The target was antibiotic biosynthesis monooxygenase from Alphaproteobacteria.

Target sequence: MFVVTVTFTLKPGTRDTFLPLMVENASTSLREEAGCQQFDVCLGDDPETVFLYEVYDDSAAFSAHLESVHFQSFDTAVADMIATKVVHQYSEVIR

Starting nanobody, numbered sequentially along the chain: QVQLQESGGGLVQAGGSLRLSCKASGITFSSYRTTWYRQAPGKERELVALIAPNGGTKTVDSVKGRFTISRDNVQNTVYLEMNNLKPEDTAVYYCNAERSWLNEEYWGQGTQVTVSS

Predicted starting complex, target first:
Amino acid sequence: MFVVTVTFTLKPGTRDTFLPLMVENASTSLREEAGCQQFDVCLGDDPETVFLYEVYDDSAAFSAHLESVHFQSFDTAVADMIATKVVHQYSEVIR
Amino acid sequence: QVQLQESGGGLVQAGGSLRLSCKASGITFSSYRTTWYRQAPGKERELVALIAPNGGTKTVDSVKGRFTISRDNVQNTVYLEMNNLKPEDTAVYYCNAERSWLNEEYWGQGTQVTVSS
Repeated sequence: MFVVTVTFTLKPGTRDTFLPLMVENASTSLREEAGCQQFDVCLGDDPETVFLYEVYDDSAAFSAHLESVHFQSFDTAVADMIATKVVHQYSEVIR
Repeated sequence: QVQLQESGGGLVQAGGSLRLSCKASGITFSSYRTTWYRQAPGKERELVALIAPNGGTKTVDSVKGRFTISRDNVQNTVYLEMNNLKPEDTAVYYCNAERSWLNEEYWGQGTQVTVSS
């Protein structure tokens, strides 16, 4: 079990364009990637912050996600909308 | 060691053209998203164009139709073709290679582009 968390801070005025693209990437990942177990797009009170909670079978499954056409299309499309991106990876999950 | 080395900057008159190059050692560009940024004096660094590992590209609206990013995988080099240059394109141009989803990023030293009116 391999967990990835992402916190985006978006540039002002980009959320309405960013969010549909992120949701499409998330739903495509769940549908087409055998190793993608969970992909949550989380919103809080701050309109410029988007949080991702992603669960993969292992780190190789996450690498496969990063190599996918749907991810690379998403990443290219949103690159100029992001002010900051913080990524954390967790290979040890206690339940 | 990973090194990115920019070249091709210089002084050019408005309406002119330049080609910037970024050559990598220690990494293979086809595995990285490569981005050209620029920074004018007193301004924040801004994204200009990028090329994804799969070859997909994006160019920001302010330079769309004038600038083209490309990659030569044999030479391990990324290019920025800049046409119809304007004084507002004057900046230091930086090459960036990243797999930011794996917390990996490299920067070049930058190359100066100066466009005279």

All structures and binding outcomes here were predicted, and none was measured experimentally.

## Design 1: S100E

The binder's S100, in CDR3, hydrogen-bonded to target K85. Swapping it for glutamate made for a worse predicted binder than the starting sequence, which remained the template (the best design so far). E100 packed on K85 and formed a salt bridge with it, but that may not have repaid the cost of accommodating a longer, charged side chain.

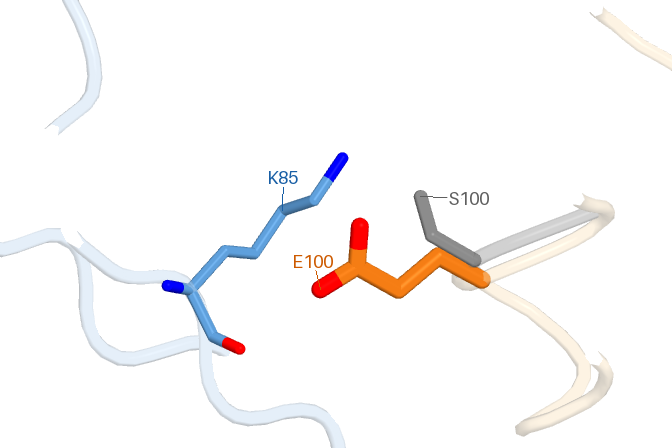
S100E beside target K85, with the old side chain gray, the new one orange and target residues blue. Throughout, dashed lines are the polar contacts of just the one model drawn; the discussion ignores those that don't recur across predictions.

## Design 2: E98D

E98, in CDR3, had no steady contact with the target. With E98D in place, the binder was predicted to outbind the template, and the swap was kept. D98 made no steady contact either, and binder R33 lost its hydrogen bond to the backbone of target D75. The contacts did not explain the gain.

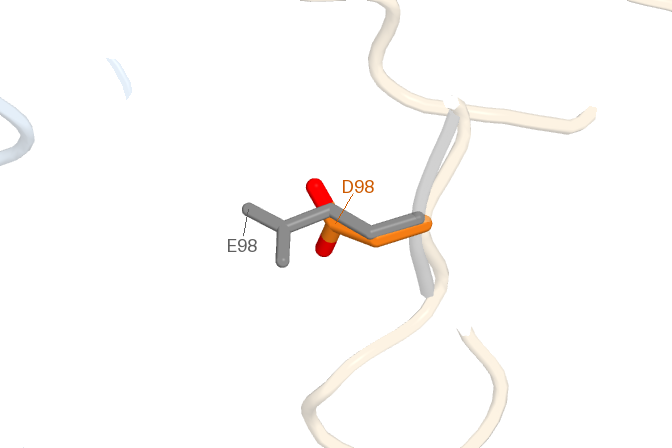
E98D, with no target residue close enough to be drawn.

## Design 3: P53N

P53, in CDR2, packed against target Q72. Per the model, P53N probably lowered affinity. Asparagine traded that packing for a hydrogen bond to Q72, and the loop may have missed the rigidity of proline's ring.

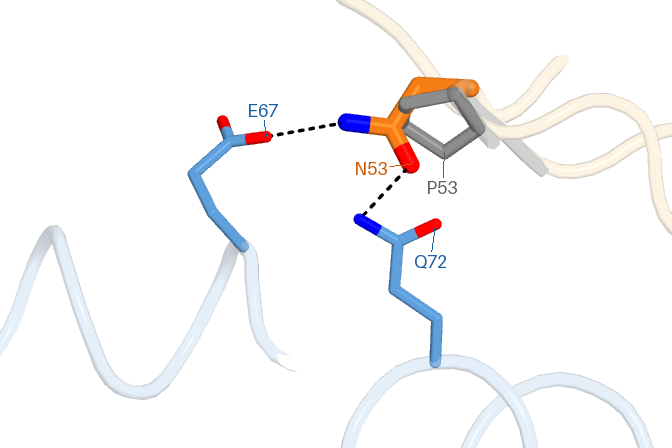
P53N with target E67 and Q72.

## Design 4: N103T

N103, in CDR3, hydrogen-bonded to the backbone of V87, on a target strand. With N103T, predicted binding was weaker than the template's. Threonine only grazed V87, probably because its hydroxyl could not reach as far as asparagine's amide.

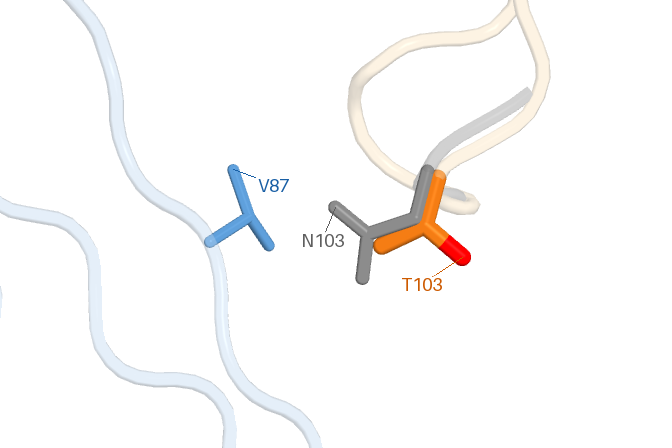
N103T with target V87.

## Design 5: A52S

A52, in CDR2, lightly brushed target Q72 and T76. With A52S, the binder plausibly bound about as well in the model, and the template stayed unchanged. Serine made the same faint contacts, so its hydroxyl apparently added little.

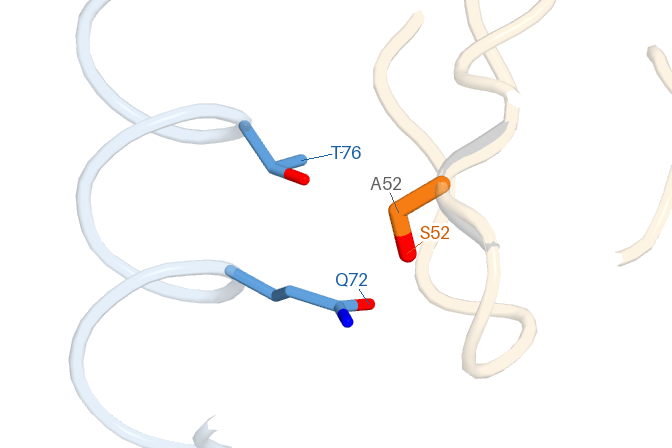
A52S with target Q72 and T76.

## Design 6: K58H+W101V

K58, in CDR2, packed on target T76 and D80, hydrogen-bonded to the A77 backbone and formed a salt bridge with D80. W101, in CDR3, lay against target V6, F8, L66, F71, F74 and K85, hydrogen-bonding to D75 and, through its backbone, to Q89. With both swapped, affinity was expected to fall sharply.

The model could not place this binder with confidence. Histidine lacks lysine's reach and dependable charge, and valine has far less surface than tryptophan, so either swap could have been responsible.

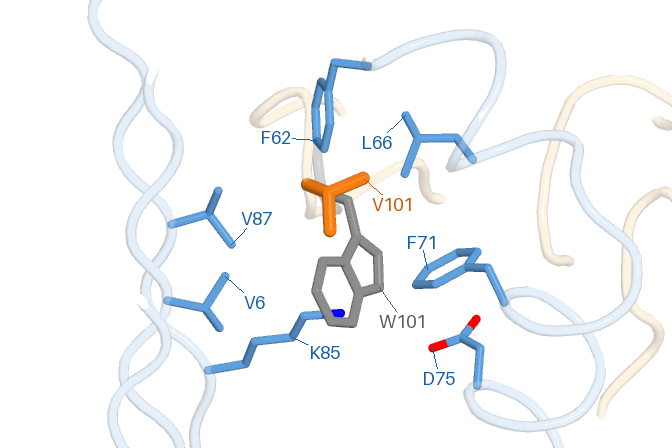
W101V with target V6, F62, L66, F71, D75, K85 and V87.

## Design 7: P53H

P53H replaced the proline resting on target Q72 and made for a much worse predicted binder. H53 still packed on Q72 and added hydrogen bonds to it and to target E67. As with asparagine, new polar contacts did not seem to make up for losing proline's hold on the loop.

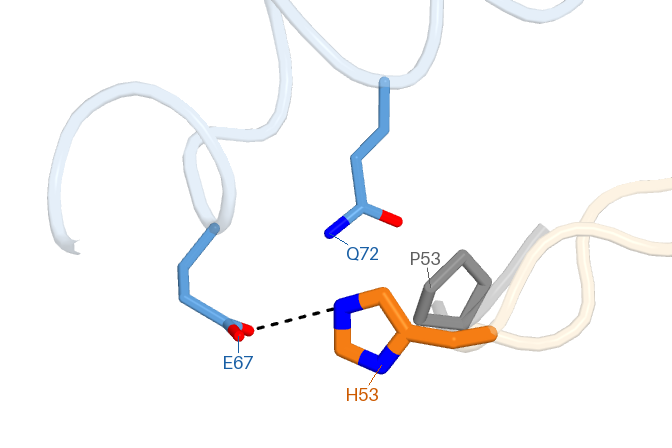
P53H with target E67 and Q72.

## Design 8: R33N

R33, in CDR1, formed a salt bridge with target D75 while lying near the like charge of target K85. With R33N, the binder was predicted to fall far short of the template. No reliable binding pose emerged. A short, neutral asparagine could not supply the salt bridge, which probably mattered more than any relief from repulsion.

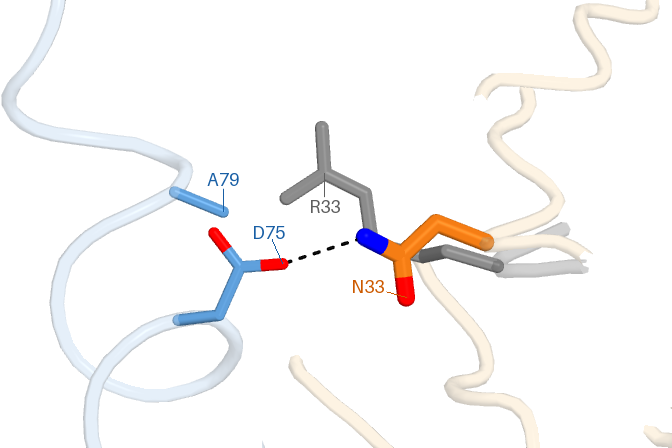
R33N with target D75 and A79.

## Design 9: R33K+L50H

R33 paired with target D75, and L50, in CDR2, packed on target T76. Per the model, R33K+L50H probably lowered affinity greatly, and the binder's placement was again uncertain. Lysine kept the charge but lacked arginine's broad guanidinium group, while histidine put a polar ring at a packing position. Their effects could not be separated.

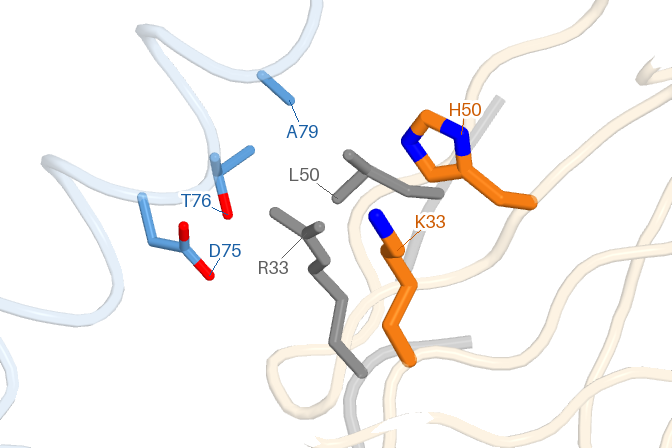
R33K+L50H with target D75, T76 and A79.

## Design 10: S100R

S100R replaced the serine hydrogen-bonded to target K85. Predicted binding was far weaker than the template's. Arginine made only glancing contact with target K85 and V87. Since glutamate had also done worse, size was a likely problem, here perhaps compounded by a positive charge next to lysine.

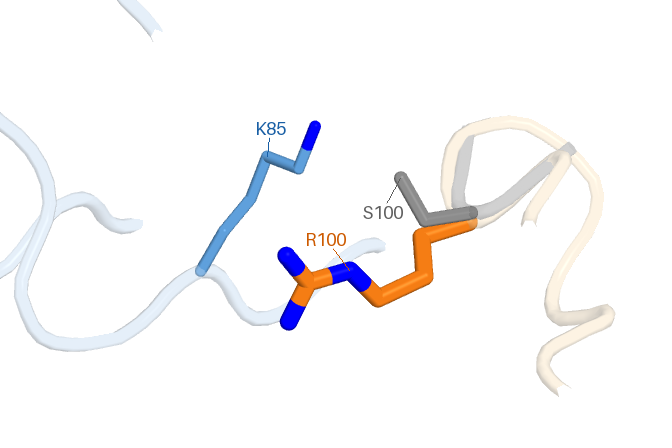
S100R with target K85.

## Design 11: P53T+W101V

P53 rested on target Q72, and W101 filled the largely hydrophobic patch around target F71. With P53T+W101V, the binder plausibly bound much worse in the model.

T53 hydrogen-bonded to Q72. V101 kept the backbone bond to target Q89 but packed only on F62 and L66, while binder L102 lost its contact with F62. Both the missing proline and the underfilled patch could have contributed.

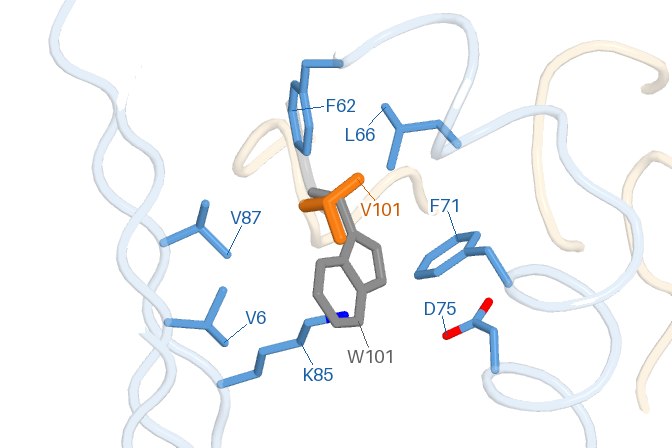
W101V with target V6, F62, L66, F71, D75, K85 and V87.

## Design 12: N54T

N54, in CDR2, packed on target Q72 and hydrogen-bonded to it through both backbone and side chain. With N54T, affinity was expected to fall. Threonine preserved all of these interactions, so the contacts offered no explanation. Its branched side chain may have suited the loop less well.

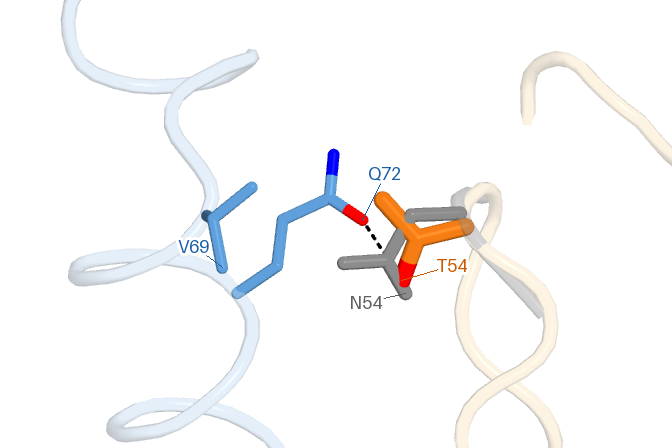
N54T with target V69 and Q72.

## Design 13: G56L

G56, in CDR2, made no steady contact with the target. G56L made for a better predicted binder and joined E98D in the template. Leucine packed on target S73, probably extending the interface over a stretch of helix that glycine had left uncovered.

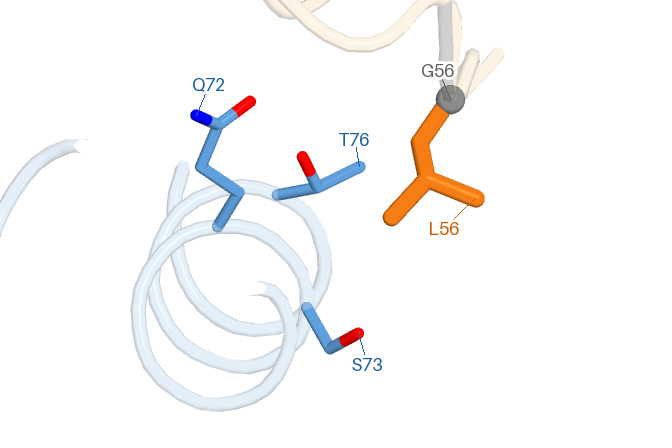
G56L with target Q72, S73 and T76.

## Design 14: L50F

L50 packed on target T76. With L50F, the binder was predicted to underperform the template by a wide margin. Phenylalanine found no steady contact, and binder L56 shifted from target S73 to T76. Binder L47 also lost target A79, and P53 lost Q72, suggesting that the bulky ring disturbed the fit along the helix.

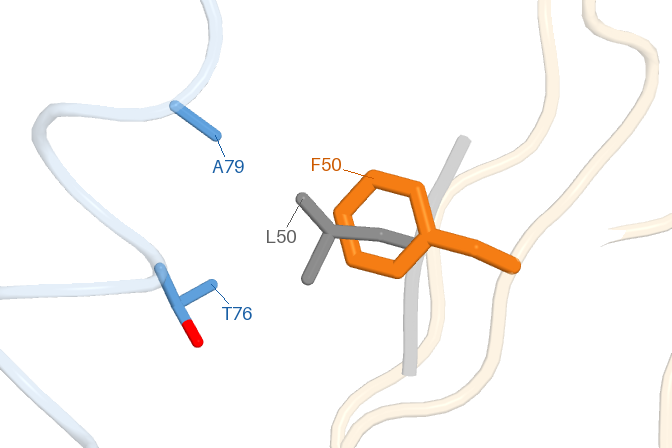
L50F with target T76 and A79.

## Design 15: P53Q+S100Y

P53 packed on target Q72, and S100 hydrogen-bonded to target K85. Per the model, P53Q+S100Y probably cut affinity steeply. Q53 still packed on Q72, Y100 packed on K85 and hydrogen-bonded to its backbone, and binder L56 gained contact with target T76. These contacts did not account for the drop, though earlier single swaps at both positions had also fared poorly.

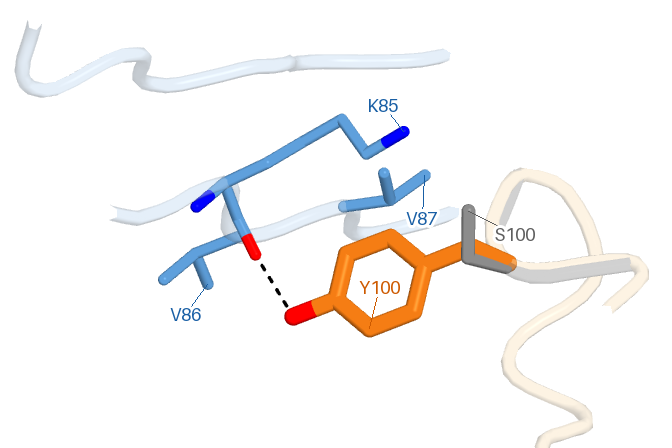
S100Y with target K85, V86 and V87.

## Design 16: L56V

The template's L56 packed on target S73. With L56V, predicted binding was far weaker. Valine lost S73 and merely skimmed target T76. It was probably too short to reach the helix, and its branching close to the backbone may have strained a loop that accepted glycine and leucine.

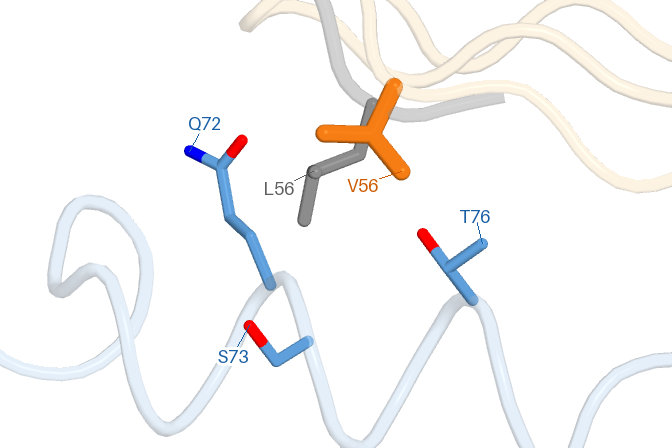
L56V with target Q72, S73 and T76.

## Design 17: A52S+W101Y

A52 brushed target Q72 and T76, while W101 covered the hydrophobic patch and hydrogen-bonded to target D75. With A52S+W101Y, the binder plausibly bound better in the model, and both swaps were kept.

S52 made the same faint contacts. Y101 packed on target V6, L66, F71, K85 and now F62, and kept the backbone bond to Q89, but gave up F8, F74 and the bond to D75. Binder R33 gained packing on D75, and L56 on T76. A52S alone had changed little on an earlier template, which hinted at a better-seated aromatic ring as the cause, although W101Y was never tried alone.

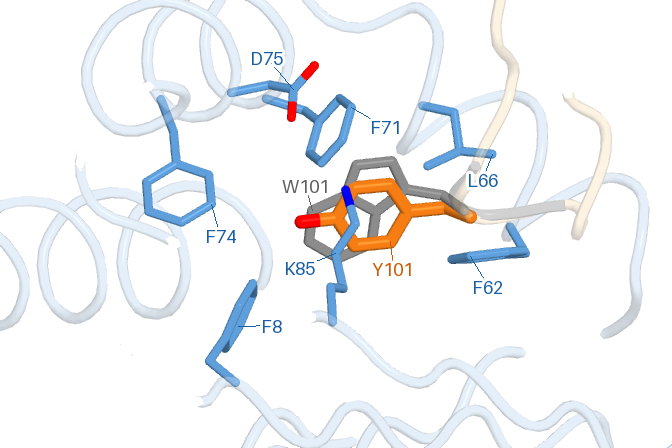
W101Y with target F8, F62, L66, F71, F74, D75 and K85.

## What the predictions favored

The best design was design 17, carrying A52S+G56L+E98D+W101Y. It had a confidently modelled interface and was predicted to bind far better than the start.

Final sequence: QVQLQESGGGLVQAGGSLRLSCKASGITFSSYRTTWYRQAPGKERELVALISPNGLTKTVDSVKGRFTISRDNVQNTVYLEMNNLKPEDTAVYYCNADRSYLNEEYWGQGTQVTVSS

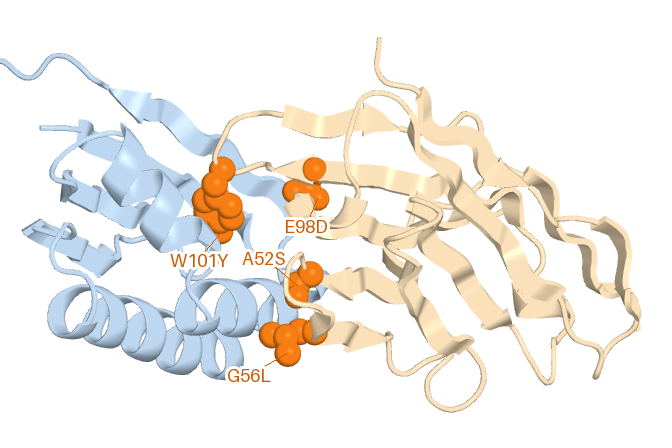
The whole final complex, with the target pale blue, the binder pale orange and side chains that differ from the start as orange spheres.

In CDR3, the predictions favored an aromatic residue at 101 for the target's hydrophobic patch, with L102 beside it on target F62 and L66. Along the target strand, they favored a small serine at 100 facing K85 and an asparagine at 103 reaching the V87 backbone. Aspartate was preferred to glutamate at 98, for no visible reason.

Along the target helix, they favored R33 paired with D75, P53 and N54 against Q72, and leucines at 50 and 56 covering T76 and S73. Binder K58 on target D80 and L47 on A79 persisted, though neither was tested alone. Position 52 accepted alanine or serine.

The swaps to avoid were those that replaced P53 or R33, enlarged S100, or put a ring at 50 or a short branched residue at 54, 56 or 103. Both designs with valine at 101 also fared badly, though each carried another swap. Added hydrogen bonds or salt bridges were no guarantee of better predicted binding, and side chain size and loop shape seemed to matter more.